# A minibinder against the putative fimbrial chaperone YadV

The target is the putative fimbrial chaperone YadV from Citrobacter freundii.

Target sequence: MFYRPSGLTDIASDAPKKLQWQLRNKNGQAVVHVINPTGYFVSFNSISAIVGGKKYNIKNSMIAPKSEFELSVAGLNGSPGKATIDYIAISDFGGPINGKVEI

Starting binder: SELRRKYDQIVKNPKNFKPATDDNGKTYYAFDAGAAGPILSFLISRLVKKGKISKFQAKIMASNFKGMPYDQVEKMLKAMVKAIEQ

Co-folded model of the target and the binder:
């Protein structure tokens, strides 16, 4: 493990809860924009978007430290007003970290 | 540098990417490990040695590269190189 600056009090298991999620429309296709403001890589076992009671699975990804990614949501078109992101992140030793974010 | 050369060997070789179609019929270039497999493995192993990811996360990272869109491959590799250099 590299050094962690003294102002970084987060534990790696807290990093998934600090991700910032947005639902965007890109040329008629819904995309999920995710920003990782932490110093940790965040990996996922699963990510889903729930829109209008319907679940859309998002292909798994890993989000690098201090980075942002766009994830396509297959089958979801238009500009949905609200969504819930339901995820299972993976801890350093493989255990699940569940999260739910309303966007 | 060695890390920049390895980055270039992945992203600048068109044999490492294939045309693919998403579920909405949209085409993109998807990562196909091919000759890039050993190079990617080297970079991932350096992240583990540097303590930036666990060995478990390394397996997930390797799996996530399969079929990854070109622009995400670029972003992920840049982040990996930066983390190794820290």
């Amino acid at each position: 493990m590299f050094y962690r600056p003294s102002g970084l009090t987060d534990i790696a298991s807290d990093a998934p809860k600090k991700l910032q999620w947005q639902l965007r429309n890109k040329n008629g296709q819904a995309v999920v924009h995710v920003i990782n403001p932490t110093g940790y890589f965040v990996s996922f076992n699963s990510i889903s978007a729930i829109v209008g009671g319907k679940k859309y699975n998002i292909k798994n990804s890993m989000i690098a430290p201090k980075s942002e990614f766009e994830l396509s949501v297959a089958g979801l078109n238009g500009s949905p007003g609200k969504a819930t992101i339901d995820y299972i992140a993976i801890s350093d030793f493989g255990g699940p970290i569940n999260g739910k974010v309303e966007i | 540098s060695e890390l920049r050369r390895k980055y270039d060997q992945i992203v600048k070789n068109p044999k490492n990417f294939k045309p693919a179609t998403d579920d909405n019929g949209k085409t993109y270039y998807a990562f196909d490990a091919g000759a890039a497999g050993p190079i990617l493995s080297f970079l991932i192993s350096r992240l583990v040695k540097k303590g930036k990811i666990s060995k478990f996360q390394a397996k997930i990272m390797a799996s996530n590269f399969k079929g990854m869109p070109y622009d995400q491959v670029e972003k992920m590799l840049k982040a990996m190189v930066k983390a190794i250099e820290q």

The structures and binding effects described here, however plausible, are computed rather than measured.

## Asp32→Asn, Gln57→Lys and Gln72→Asn

At first look, these mutations are predicted to help binding greatly. Gln57, in helix 3, only grazes the target, whereas Lys57 forms a salt bridge with target Asp92 and a hydrogen bond to the backbone of target Phe41. Loop position 32 has no lasting contact, and Asn72 in helix 4 keeps target Phe69 but loses a bond to target Glu70. The lysine is a plausible but unisolated cause. This variant becomes the template, the best design so far and the base for further mutations.

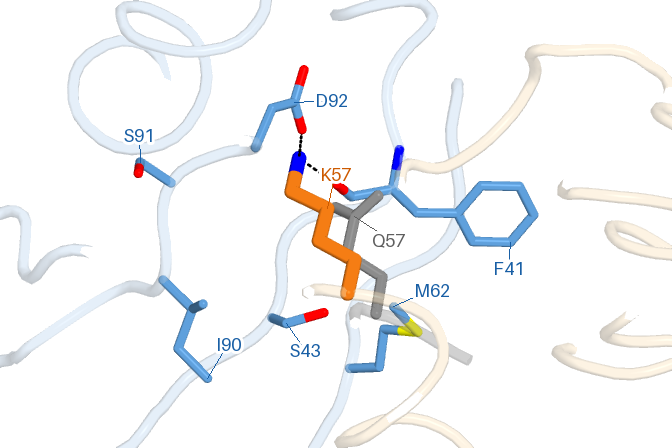
Gln57→Lys beside target Phe41 and Asp92, with the old side chain gray, the new one orange and target residues blue. Each close-up shows one of several predicted models, with close polar atoms joined by dashes; the discussion ignores those that don't recur across predictions.

## Ile53→Leu and Met76→Lys

The predicted effect on affinity is severely detrimental. Loop residue Ile53 rests on target Phe41, and Met76 in helix 4 nestles among target Phe41, Met62, Ala64 and Phe69. The variant cannot be placed reliably, perhaps because this hydrophobic patch accommodates a charge poorly. The template stands.

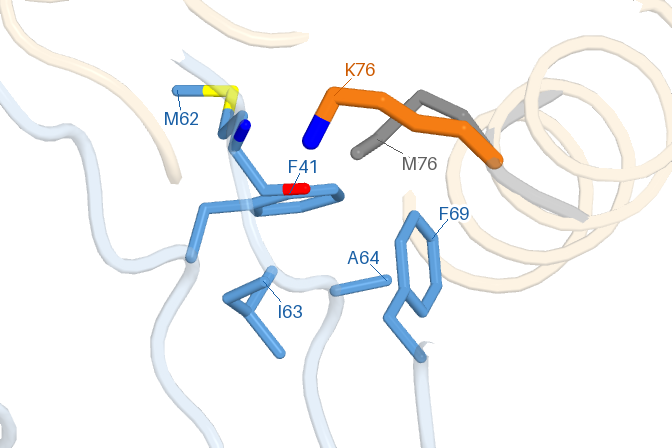
Met76→Lys, overlaid on the template's pose, with target Phe41, Met62 and Phe69.

## Asp23→Leu, Ile60→Phe and Asn64→Glu

Relative to the template, modelled affinity is maintained. Loop position 23 still touches target Ala74, and position 60 in helix 3 still meets target Ile90. Position 64 shifts from target Ser61 to Met62, bonding to its backbone. These sites appear tolerant, although opposing effects could cancel. The mutations are not kept.

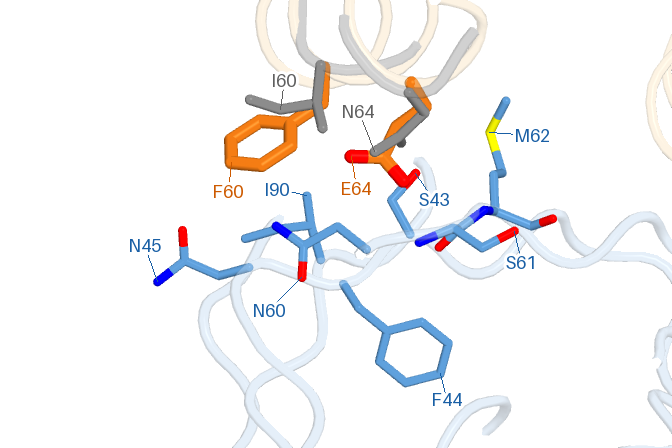
Asn64→Glu and Ile60→Phe near target Ser61, Met62 and Ile90.

## Ser54→Thr and Met76→Phe

When this pair enters the template, predicted binding is greatly weakened. Thr54, in the loop before helix 3, still bonds to the backbone of target Asp92. Phe76 reaches target Ile63 but loses target Phe41 and Phe69, suggesting that a rigid ring fits less well than flexible methionine. Both mutations are dropped.

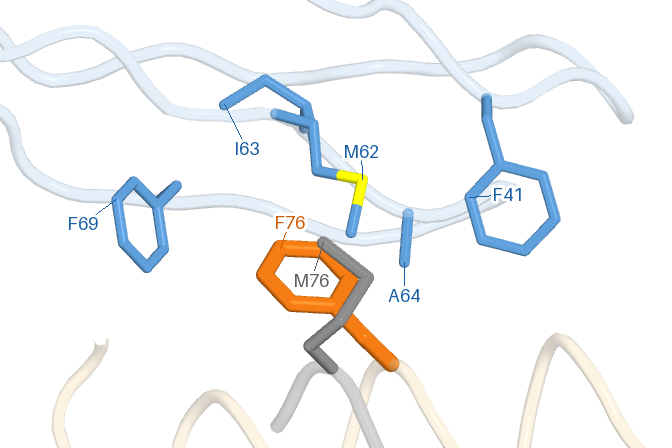
Met76→Phe among target Phe41, Met62, Ile63 and Phe69.

## Ala79→Arg

If this mutation is applied, binding is expected to fall sharply. Ala79, in helix 4, lies against target Phe41, and with arginine no dependable pose emerges. A long, charged side chain probably cannot fit where a methyl group meets the ring. Alanine stays.

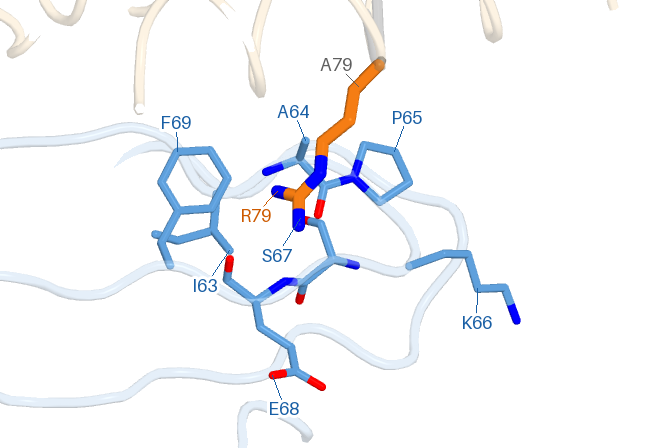
Ala79→Arg, superposed on the template's pose, near target Pro65, Glu68 and Phe69.

## Met61→Leu and Met76→Phe

In the model, this pair seems to hurt binding badly. Leu61 in helix 3 keeps target Phe41 and Met62, and Phe76 here retains all of methionine's partners. Binder Asn64 and Lys66 lose their hold on target Ser61 and Lys59, but the contacts hardly explain so large a decline. Both methionines remain.

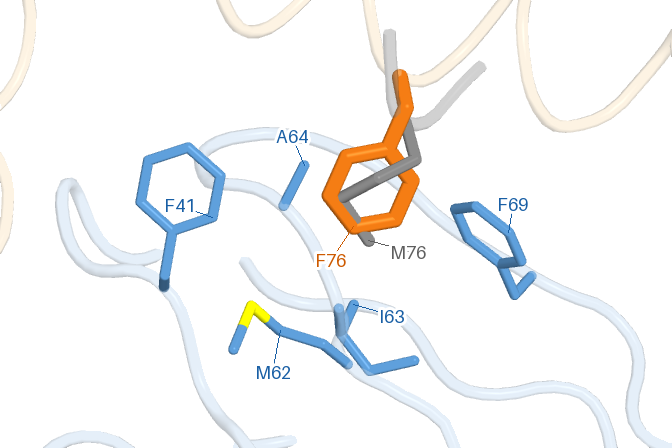
Met76→Phe with target Phe41, Met62, Ala64 and Phe69.

## Lys26→Asn and Lys57→Glu

The computed effect on affinity is beneficial. Position 26, in strand 2, only brushes the target before and after. Glu57 meets target Ile90 and Ser91 and bonds to the backbone of target Asp92, but replaces the salt bridge with neighbouring negative charges. The contacts give no clear reason for the gain. Both mutations join the template.

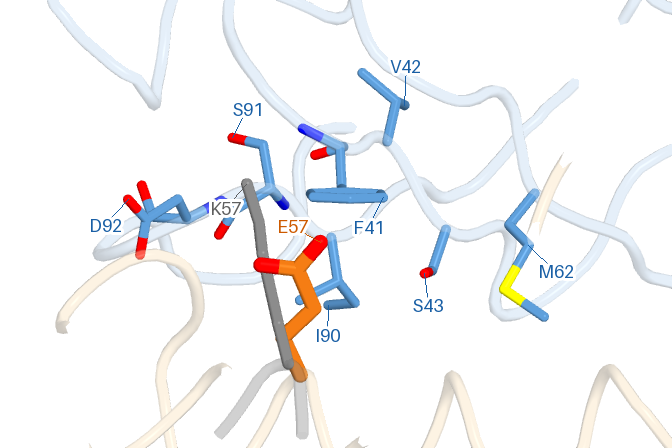
Lys57→Glu beside target Ile90, Ser91 and Asp92.

## Asn24→Asp and Ile84→Leu

Predicted affinity decreases steeply against the new template. Loop residue Asn24 hydrogen-bonds to target Gly28, Gln29 and Asn77. Aspartate keeps only the Gln29 bond, possibly because its side chain lacks a donor. Position 84, in helix 4, makes no persistent contact either way, though it could affect the fold. Neither mutation is retained.

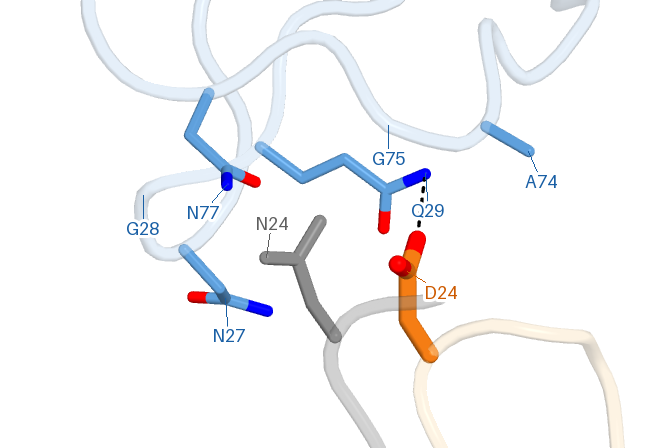
Asn24→Asp near target Gly28, Gln29 and Asn77.

## Ser54→Asn

Introducing this mutation leaves modelled binding essentially unchanged. Ser54 only skims target Asp92 in this template, while Asn54 bonds to its backbone. Binder Glu57 meanwhile loses its own bond there and its contacts with target Ile90 and Ser91, so gain and loss may balance. Serine stays.

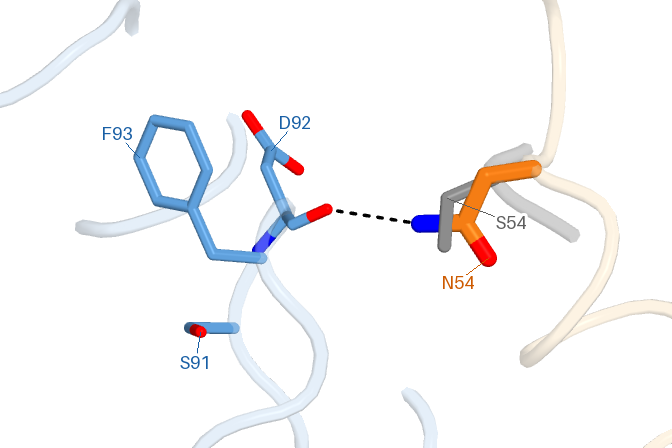
Ser54→Asn alongside target Ser91, Asp92 and Phe93.

## Asp22→Gly, Phe56→Tyr and Lys66→Asn

If these mutations are made, binding is predicted to go far down. Phe56, in helix 3, leans on target Ile90, while Asp22 in strand 1 and loop residue Lys66 scarcely reach the target. The variant has no trustworthy pose, so contacts cannot identify the cause, though glycine may loosen the strand. The template is unchanged.

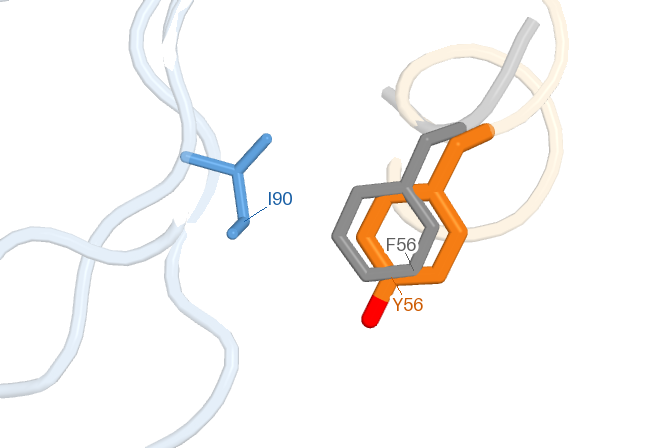
Phe56→Tyr, laid over the template's pose, beside target Ile90.

## Glu57→Lys

On its own, this reversal appears to help predicted binding. Lys57 restores the salt bridge to target Asp92 and the bond to the backbone of target Phe41, and it is carried forward. Charge complementarity is the likely reason. Since lysine outperforms glutamate in an otherwise identical binder, the earlier gain probably comes from Lys26→Asn.

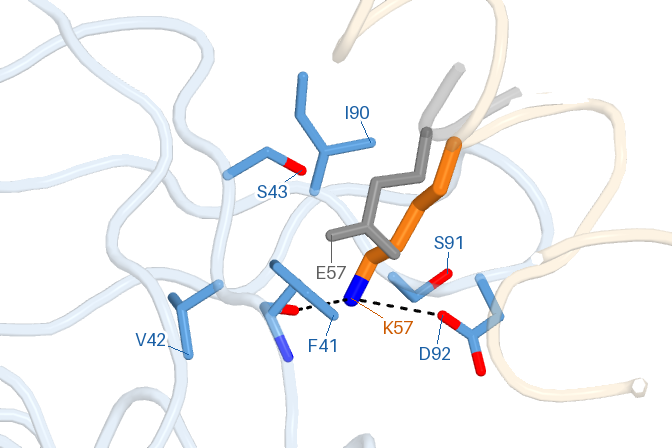
Glu57→Lys with target Phe41 and Asp92.

## Ala83→Glu

No appreciable effect on affinity is expected. Ala83, in helix 4, has no stable contact in this template, whereas glutamate reaches target Phe41 and Pro65. The cost of a charge beside nonpolar rings may offset the added packing. The mutation is not adopted.

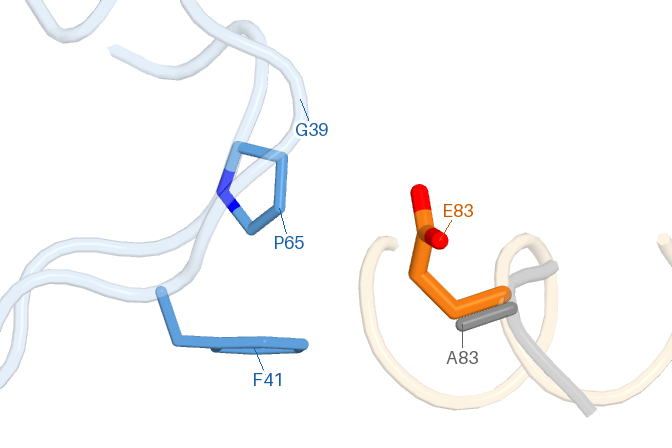
Ala83→Glu near target Phe41 and Pro65.

## Phe56→Tyr

Compared with the template, computed affinity decreases. Phe56 lies against target Ile90 and Gly94, but tyrosine keeps only Ile90, and binder Ile53 moves from target Phe41 to Asp92. The added hydroxyl may nudge the ring and adjoining loop out of place. Phenylalanine is kept.

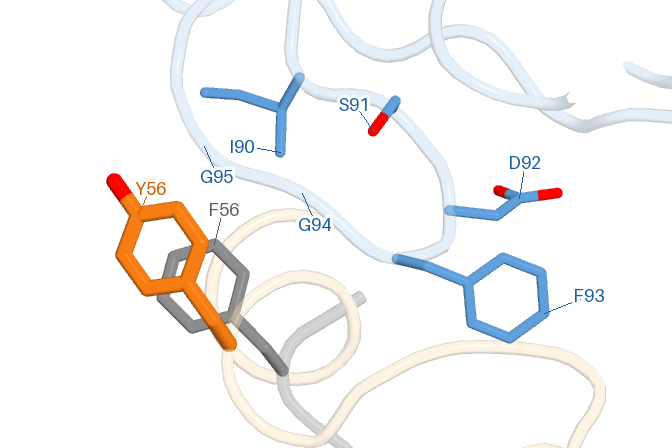
Phe56→Tyr beside target Ile90 and Gly94.

## Asn64→Leu, Asn72→Tyr and Met76→Phe

When these mutations are introduced, modelled binding is much weakened. Leu64 and Tyr72 stay in contact but give up the asparagines' bonds to the backbone of target Met62 and Glu70, and Phe76 loses target Phe69. The variant is discarded. Every variant containing Phe76 fares poorly, which casts suspicion on it, although it is never tested alone.

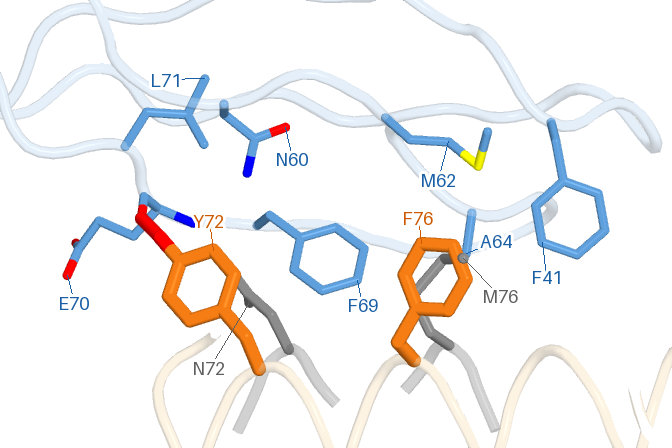
Met76→Phe and Asn72→Tyr with target Phe41, Met62, Phe69 and Glu70.

## Asn24→Tyr, Lys57→Arg and Asn64→Leu

With these mutations applied, binding is expected to drop steeply. Arg57 reproduces lysine's contacts. Tyr24 trades bonds to the backbone of target Val73 and Gly75 for a bond at target Leu76, and Leu64 bonds through its backbone to target Ser61 while the bond to target Met62 disappears. Losing the asparagine amides may be the cost, but no mutation is isolated. The template stands.

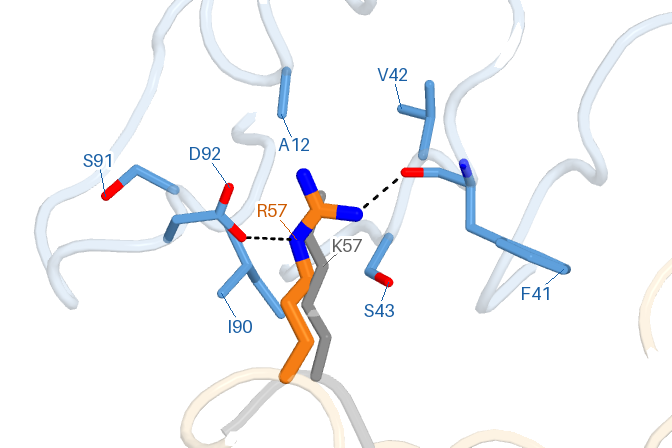
Lys57→Arg near target Phe41 and Asp92.

## Val73→Ala

This mutation seems, by prediction, to help binding. Neither residue at this helix 4 position holds a contact with the target, and no new contacts appear elsewhere, so the interface does not explain the gain. A smaller side chain might let the helix settle differently. The mutation is kept.

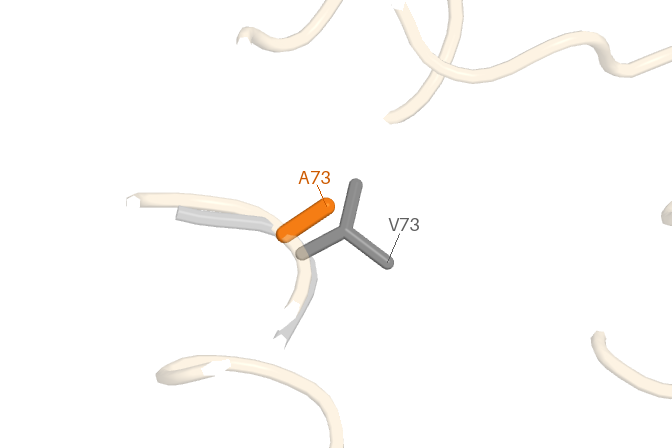
Val73→Ala, with no target residue near enough to be drawn.

## What YadV wants from a binder

The Val73→Ala variant is the best overall and is predicted to bind far better than the starting design, with a confidently modelled interface. It also carries Lys26→Asn, Asp32→Asn, Gln57→Lys and Gln72→Asn.

Final binder: SELRRKYDQIVKNPKNFKPATDDNGNTYYAFNAGAAGPILSFLISRLVKKGKISKFKAKIMASNFKGMPYDNAEKMLKAMVKAIEQ

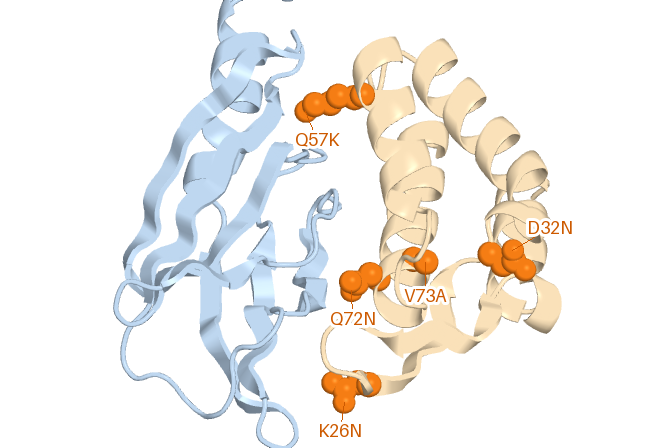
The final complex, with the target pale blue, the binder pale orange and side chains that differ from the start as orange spheres.

The predictions favor a hydrophobic cluster around target Phe41, formed by binder Ile53, Met61, Met76, Ala79 and Met80. Position 76 appears to need a flexible, nonpolar side chain that also reaches target Met62 and Phe69, and position 79 a small one. Nearby, binder Phe56 and Ile60 cover target Ile90.

Around this cluster, they favor a positive charge at binder position 57, facing target Asp92, and asparagines that supply hydrogen bonds. Binder Asn24, Asn64 and Asn72 engage the target's backbone, and Asn26 engages target Gln29. Away from the interface, alanine is preferred to valine at binder position 73.

Single mutations argue against Arg79, Tyr56 and Glu57 in the binder. Lysine or phenylalanine at position 76 and replacements of Asn24 also look unfavorable, though only on the evidence of combined mutations. An added contact, as with binder Asn54 or Glu83, need not raise predicted affinity.